The target is XapR, a DNA-binding transcriptional activator from Escherichia coli; the sequence used may cover only one domain.

Target sequence: MPGSGEWRQNHRTGFTSLRLHESAFLVAMPEEHHLSSFSTVPLEALRDEYFVTMPPVYTDWDFLQRVCQQVGFSPVVIREVNEPQTVLAMVSMGIGITLIADSYAQMNWPGVIFRPLKQRIPADLYCL

The binder is a 91-residue minibinder, starting from: MITQPEGTKIFVKIFGLKVLNRLSDETLMKMASRFMKFIKENPEVTAEEVLEINEKLAEGRNLEKMSEEELEEYFEELMEALEELAKKKNQ

The two are predicted to dock like this:
Amino acid sequence: MPGSGEWRQNHRTGFTSLRLHESAFLVAMPEEHHLSSFSTVPLEALRDEYFVTMPPVYTDWDFLQRVCQQVGFSPVVIREVNEPQTVLAMVSMGIGITLIADSYAQMNWPGVIFRPLKQRIPADLYCL
Amino acid sequence: MITQPEGTKIFVKIFGLKVLNRLSDETLMKMASRFMKFIKENPEVTAEEVLEINEKLAEGRNLEKMSEEELEEYFEELMEALEELAKKKNQ
Repeated sequence: MPGSGEWRQNHRTGFTSLRLHESAFLVAMPEEHHLSSFSTVPLEALRDEYFVTMPPVYTDWDFLQRVCQQVGFSPVVIREVNEPQTVLAMVSMGIGITLIADSYAQMNWPGVIFRPLKQRIPADLYCL
Repeated sequence: MITQPEGTKIFVKIFGLKVLNRLSDETLMKMASRFMKFIKENPEVTAEEVLEINEKLAEGRNLEKMSEEELEEYFEELMEALEELAKKKNQ
């Protein structure tokens, strides 16, 4: 029972093609945010929001900026922080919103809700 | 009434992105949390009133040249003035 799963995960289970589904960006917002009324958020609906973002090791923000520009806006970053937990803490406090990989929605983040985007943006395609 | 997105816009307008980016994460979260709580608890306070009080308080000052400690003191003065306004509007 235990031997096969552990054998695989020590190599790169959390970061590689061993995922069972494709990764995509979600919108993380405070619980009472006006965009929470969408079940699926149009990307252009984010045009007037302030963003909290992370270093490239966690999120390729340059790529996300280009995607936003293709729908007619440039995201305004209010704060760049070093860790995902700090980003979500700031989101829960209402400092801003963020775009973050869907794996983070599997955990319960008090005061934060996650919504898919109408435009699916792959979260793990941006090394080059 | 000031909504949450409007509250963030006002907060950014008061300090500016350059100043906010200089604050430690702890200081930024403490200040923003207190400001957002004030906005939520005092729906009778308008954006115009907040910005007017800030404009008067900022006269002769350059927030971009303030240290983090000076920015915290400025924020405390601002919140005291806003709380006094809210008190008057509820009397």

The site on XapR includes a hydrophobic patch formed by Met90, Met93 and Ile95, a loop carrying Ile78 and Arg79, and nearby Tyr50 and His34. The binder's first three helices face this surface. All structures and binding effects here are computed, and none has been measured. Each variant is built on, and compared with, the best design so far, called the incumbent.

## Variant 1: A32M

Ala32, in the binder's third helix, rests against the target's Ile95. With methionine there, predicted binding is about the same, so the starting design remains the incumbent. Met32 still touches only Ile95, while binder Leu28 loses contact with target Met90. The longer side chain seems to fit without finding anything new to grip.

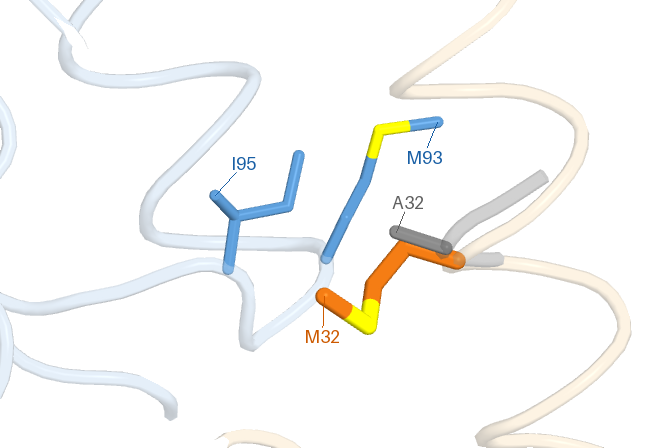
A32M beside Met93 and Ile95, with the old side chain gray, the new one orange and target residues blue. Here and below, any dashes link polar atoms that lie close in one sampled model; the discussion ignores those that don't recur across predictions.

## Variant 2: P5E+L20I+D25S

Binder Pro5 lies against the target's His34, Leu20 packs on Ile78 and hydrogen-bonds through its backbone to Arg79, and Asp25 forms a salt bridge with Arg79 while touching Met90. This variant is expected to be a stronger binder, and all three substitutions carry forward.

Glu5 touches His33 and hydrogen-bonds to both the side chain and backbone of His34. Ile20 keeps leucine's contacts, Ser25 trades the salt bridge for a hydrogen bond, and binder Lys9 leaves target Tyr50. Removing a charge beside hydrophobic Met90 may help, but the three effects cannot be separated here.

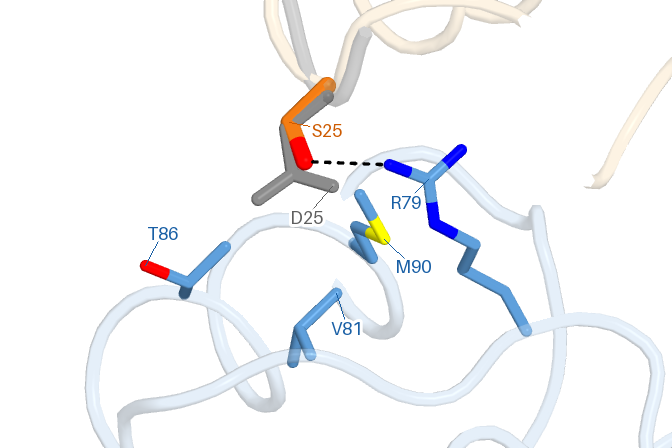
D25S with the target's Arg79, Val81, Thr86 and Met90.

## Variant 3: E5W+L28F+A32G

Binder Glu5 hydrogen-bonds to the target's His34, Leu28 sits among Arg79, Met90 and Ile95, and Ala32 meets Ile95. Predicted binding is weaker after these substitutions, and the incumbent stays.

Trp5 touches His34 without the hydrogen bonds, Phe28 additionally reaches Ile78, and Gly32 only grazes Ile95. New contacts from binder Thr8, Lys9 and Ser33 do not make up the difference. Glycine is a plausible culprit, since it removes a packing methyl group and tends to destabilize helices, though either aromatic could contribute.

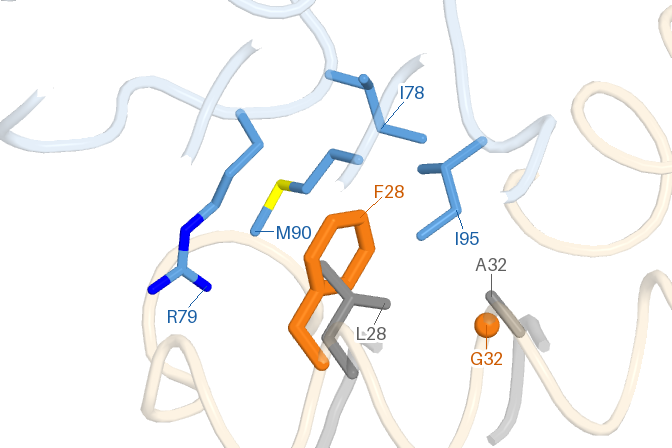
L28F and A32G near the target's Ile78, Arg79, Met90 and Ile95.

## Variant 4: M29A

Met29, in the binder's third helix, lies across the target's Met90 and Met93. The alanine variant is expected to be a much weaker binder and is dropped. No reliable bound arrangement emerges. A lone methyl group probably cannot cover the two methionines, which suggests that Met29 is an anchor.

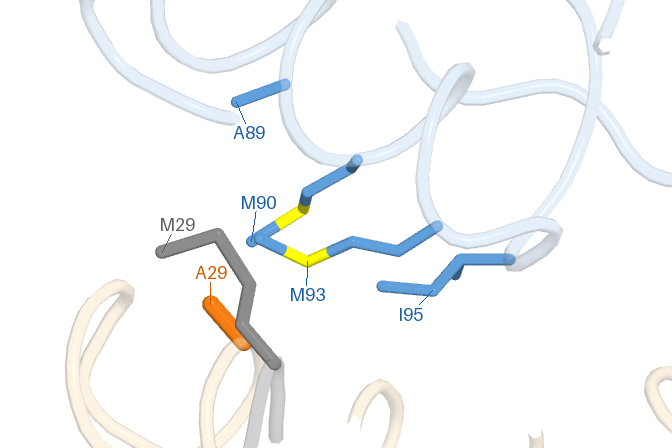
M29A with the target's Ala89, Met90, Met93 and Ile95.

## Variant 5: M29R

Arginine replaces the same binder methionine that contacts the target's Met90 and Met93. Predicted binding is far weaker, and the incumbent keeps Met29. The model cannot place this variant with confidence. Arginine is long and flexible too, but burying its charge against a nonpolar patch is likely costly, so length alone seems insufficient.

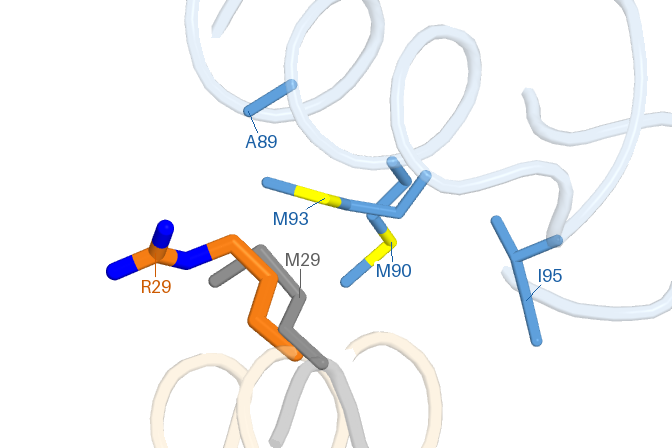
M29R with the target's Ala89, Met90, Met93 and Ile95.

## Variant 6: E5P

This substitution restores the binder's original proline in place of Glu5, which touches the target's His33 and hydrogen-bonds to His34. Predicted binding is essentially unchanged, and Glu5 stays.

Pro5 simply leans on His34. The hydrogen bonds apparently add little, perhaps because water competes for them. This also suggests that the gain in variant 2 comes mainly from L20I, D25S or both.

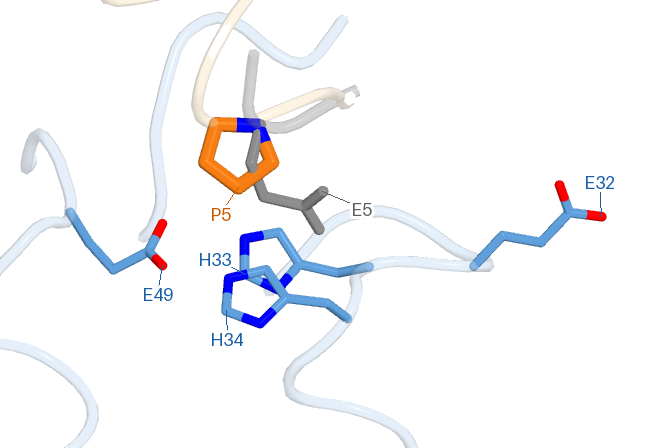
E5P near the target's Glu32, His33, His34 and Glu49.

## Variant 7: T8A+I20L

Binder Thr8 packs against the target's Tyr50 and hydrogen-bonds to the backbone of Gly94, while Ile20 contacts Ile78 and, through its backbone, Arg79. The pair is expected to make a far weaker binder, so neither is kept.

There is no dependable complex to inspect. Leucine at position 20 is compatible with docking in the starting design, so suspicion falls on T8A, which removes both a hydroxyl and some packing surface. It is not tested alone, however.

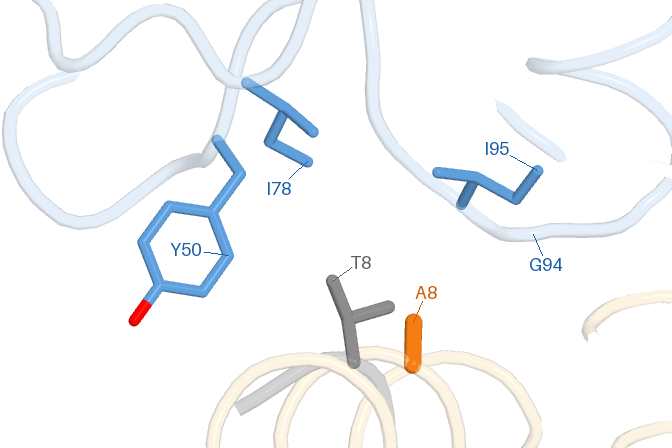
T8A with the target's Tyr50, Ile78, Gly94 and Ile95.

## Variant 8: I20M+L28Y

Binder Ile20 sits on the target's Ile78 and bonds through its backbone to Arg79, and Leu28 touches Arg79, Met90 and Ile95. Predicted binding becomes much weaker, leaving the incumbent in place.

The docking is too uncertain to yield contacts. Tyrosine may force a bulky ring and a hydroxyl into a mostly nonpolar space, or flexible methionine may support the second helix less well than isoleucine does.

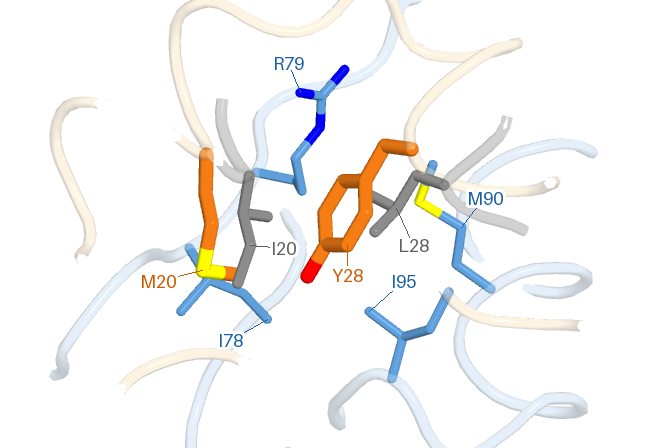
L28Y and I20M near the target's Ile78, Arg79, Met90 and Ile95.

## Variant 9: M36F

Met36, further along the binder's third helix, only brushes the target's Met93 and Gly94. Phenylalanine gives stronger predicted binding, and this variant becomes the incumbent.

Phe36 packs on Gly94. Because glycine has no side chain, its backbone can offer a flat surface, which a rigid ring probably covers better than methionine does. Here the gain belongs to a single substitution.

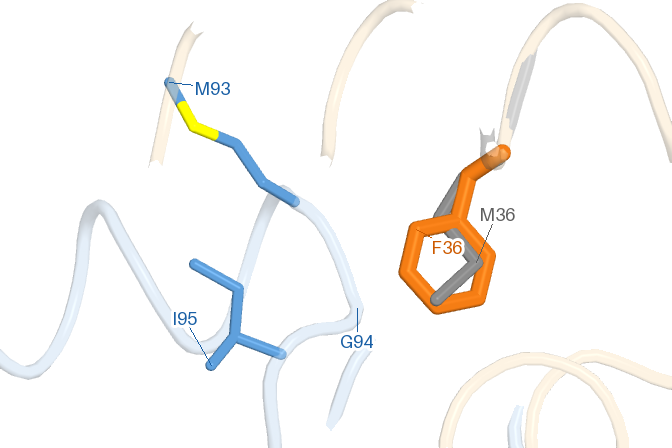
M36F beside the target's Met93, Gly94 and Ile95.

## Variant 10: L17A+M29F

In the incumbent, binder Leu17 touches the target's Tyr50 and Ile78, and Met29 touches Ala89, Met90 and Met93. The variant is expected to be a weaker binder and is set aside.

Phe29 keeps all three partners, but Ala17 retains only Ile78. Binder Ile20 also loses its packing on Ile78, and Asn21 its hydrogen bond to that residue's backbone. Shrinking position 17 may loosen the second helix, although a poorer fit of the ring at 29 is also possible.

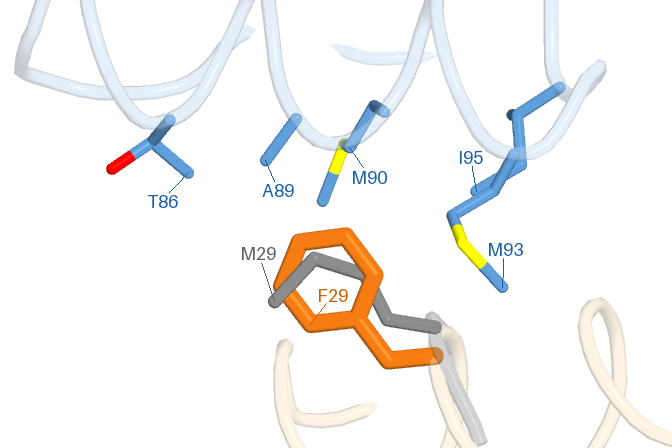
M29F with the target's Thr86, Ala89, Met90, Met93 and Ile95.

## Variant 11: L17I+N21K

Binder Leu17 contacts the target's Tyr50 and Ile78, and Asn21 hydrogen-bonds to the Ile78 backbone. Predicted binding is stronger with this pair, and both substitutions join the incumbent.

Ile17 and Lys21 each pack on Ile78, and binder Phe36 now reaches Met93 as well. The gain comes despite losing the hydrogen bond and position 17's contact with Tyr50. Isoleucine and the hydrocarbon part of lysine may enclose Ile78 more snugly, but neither can be credited alone.

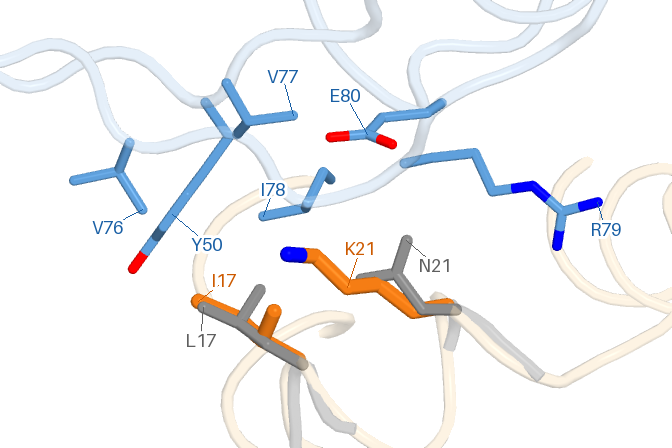
L17I and N21K near the target's Tyr50 and the stretch from Val76 to Glu80.

## Variant 12: L23E+A32R+F36Y

Leu23, in a binder loop, hydrogen-bonds through its backbone to the target's Arg79. Ala32 meets Ile95, and Phe36 covers Met93 and Gly94. This combination is expected to be a much weaker binder and is discarded.

No trustworthy docking is found. All three substitutions add polarity at nonpolar positions. Since methionine is tolerated at 32, arginine's charge beside Ile95 is a likelier problem than its length, but the other two may share the blame.

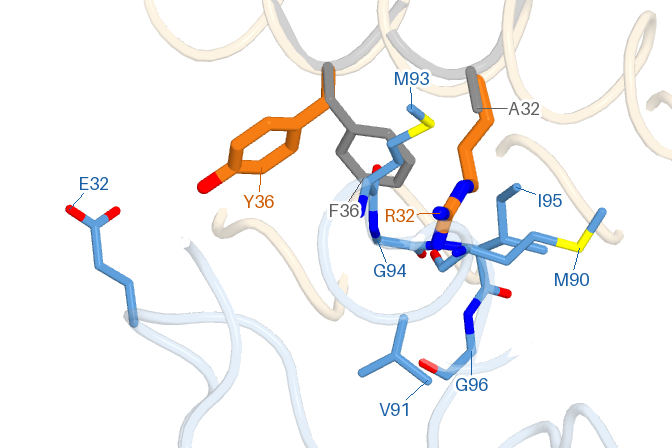
A32R and F36Y, laid onto the earlier design's pose, near the target's Met90, Met93, Gly94 and Ile95.

## Variant 13: R22K

Arg22, in the binder's second helix, has no consistent contact with the target. Predicted binding is about level with the incumbent's, so arginine stays. Lys22 makes no lasting contact either, as fits a swap that preserves charge outside the interface.

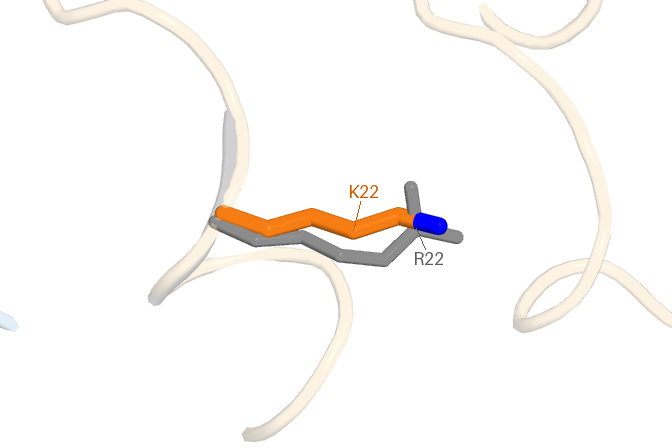
R22K, with no target residue close enough to be drawn.

## Variant 14: V12M+A32M

Binder Val12 rests on the target's Tyr50, and Ala32 on Ile95. Two methionines here give weaker predicted binding, and the incumbent is unchanged.

Met12 reaches Ile78 as well as Tyr50, and Met32 stays on Ile95. Elsewhere, binder Ser25 and Leu28 lose their contacts with Arg79, Gln4 shifts from Pro30 to Gly94, and Glu5 approaches the target's like-charged Glu49. A32M alone makes little difference in the starting design, so the longer residue at 12 may be nudging the binder out of position.

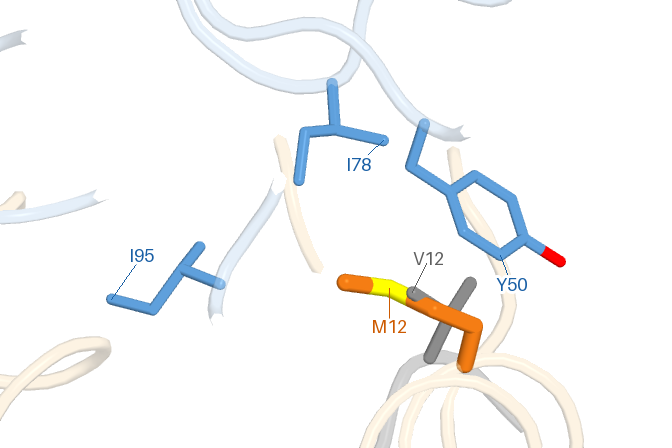
V12M with the target's Tyr50, Ile78 and Ile95.

## Variant 15: M29Y

Tyrosine replaces binder Met29, which spans the target's Met90 and Met93. The result is expected to be a far weaker binder, so Met29 remains. Tyr29 touches Met93 but loses Met90. A rigid ring with a polar tip probably cannot settle into this patch as methionine can.

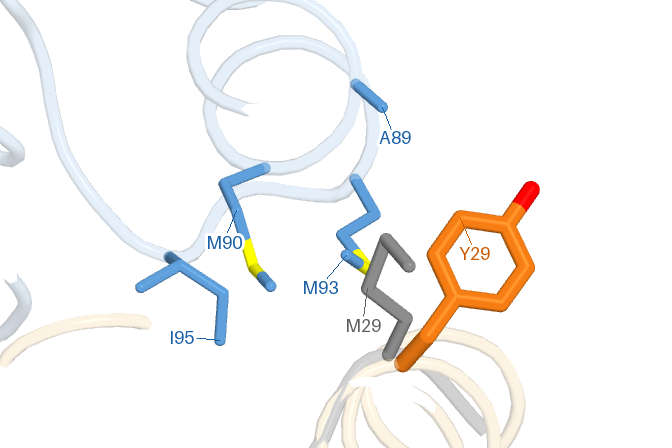
M29Y with the target's Ala89, Met90, Met93 and Ile95.

## Variant 16: S24V+M29Y

Ser24, in a binder loop, only skims the target's Arg79, while Met29 packs on Met90 and Met93. Predicted binding is much weaker, and neither substitution is adopted.

Val24 remains marginal, Tyr29 again reaches only Met93, and binder Glu5 slips off His33. M29Y alone is enough to explain the loss, and valine offers no evident rescue.

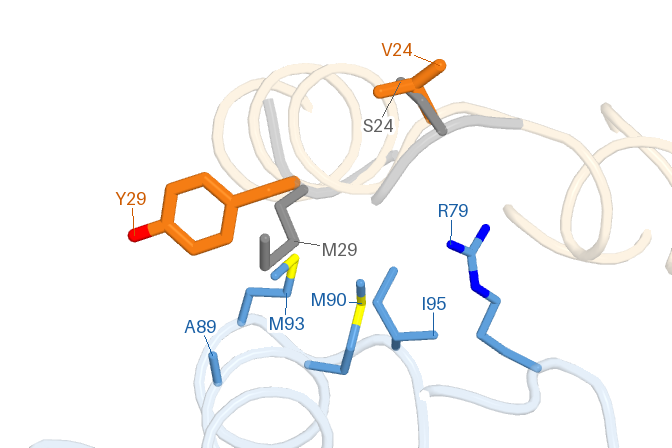
M29Y and S24V near the target's Arg79, Ala89, Met90, Met93 and Ile95.

## Variant 17: V12A+K21T

Binder Val12 packs on the target's Tyr50, and Lys21 on Ile78. With both shortened, the design is expected to be a far weaker binder, and the incumbent stands.

Ala12 still touches Tyr50, but Thr21 hardly reaches Ile78 or Arg79, and binder Glu5 loses His33. Thinner packing at two points is a likely cause, though their shares are unknown.

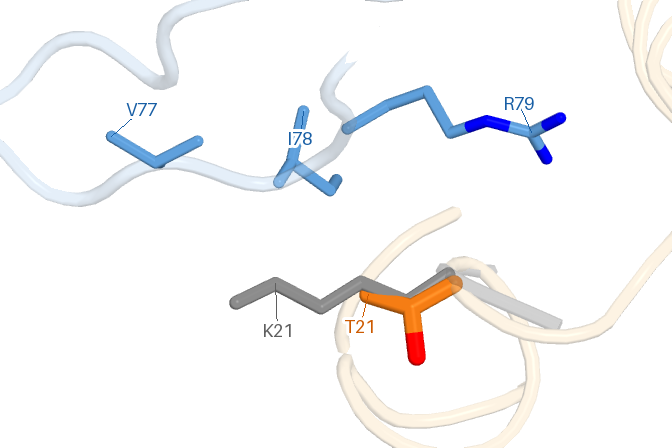
K21T beside the target's Val77, Ile78 and Arg79.

## Variant 18: E49D

The binder's Glu49 lies in its fourth helix and makes no steady contact with the target. Predicted binding hardly changes, and glutamate is retained. Asp49 also stays clear of the target, so shortening this acidic side chain probably leaves the interface alone.

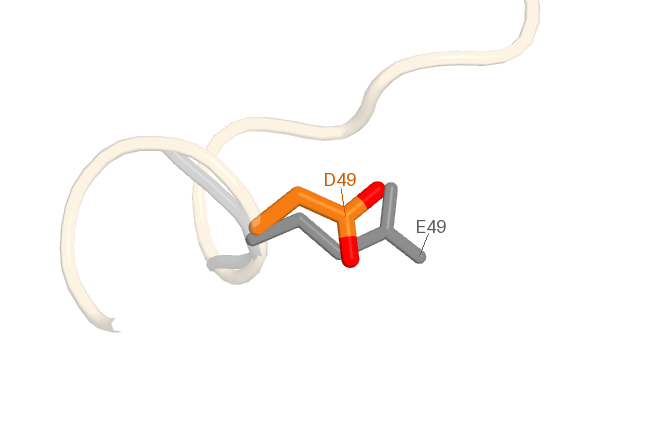
E49D, with no target residue near enough to be shown.

## What this target wants from a binder

The best design is variant 11, which carries P5E+L17I+L20I+N21K+D25S+M36F. Its predicted binding is far stronger than the starting design's, and its interface is modelled with confidence.

Final sequence: MITQEEGTKIFVKIFGIKVIKRLSSETLMKMASRFFKFIKENPEVTAEEVLEINEKLAEGRNLEKMSEEELEEYFEELMEALEELAKKKNQ

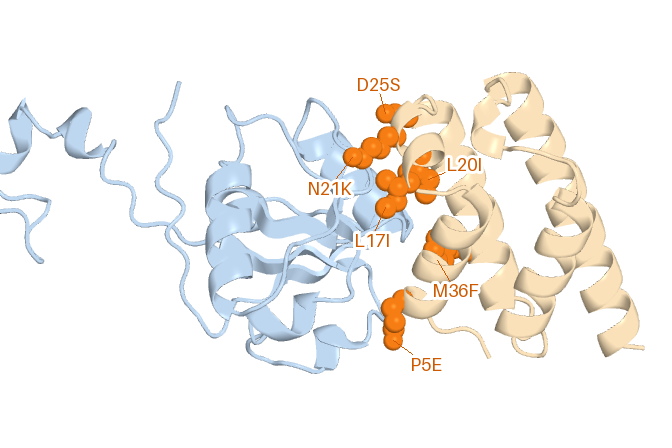
The whole final complex, with the target pale blue, the binder pale orange and side chains that differ from the start as orange spheres.

The predictions favor a nonpolar face on the binder's third helix, laid over the target's Met90, Met93, Gly94 and Ile95. Methionine at 29 is the clearest requirement, and phenylalanine at 36 the only gain traced to one substitution. Leucine at 28 and alanine at 32 complete that face, with methionine tolerated at 32.

Around the target's Ile78, they favor hydrocarbon packing from binder Ile17, Ile20 and Lys21. Target Arg79 is held by hydrogen bonds from Ser25 and the backbone at 20 and 23, with no apparent need for a salt bridge. In the binder's first helix, compact Thr8 and Val12 suit target Tyr50, and Thr8 also bonds to Gly94. These preferences are less certain because they come from combined substitutions.

Binder position 5 accepts proline or glutamate, and conservative swaps at 22 and 49 matter little. The predictions argue against alanine, arginine or tyrosine at 29. More tentatively, they discourage adding polar groups or charge to the hydrophobic face, aromatics at 28, glycine at 32, a longer side chain at 12, and trimming the residues that cover Tyr50 and Ile78.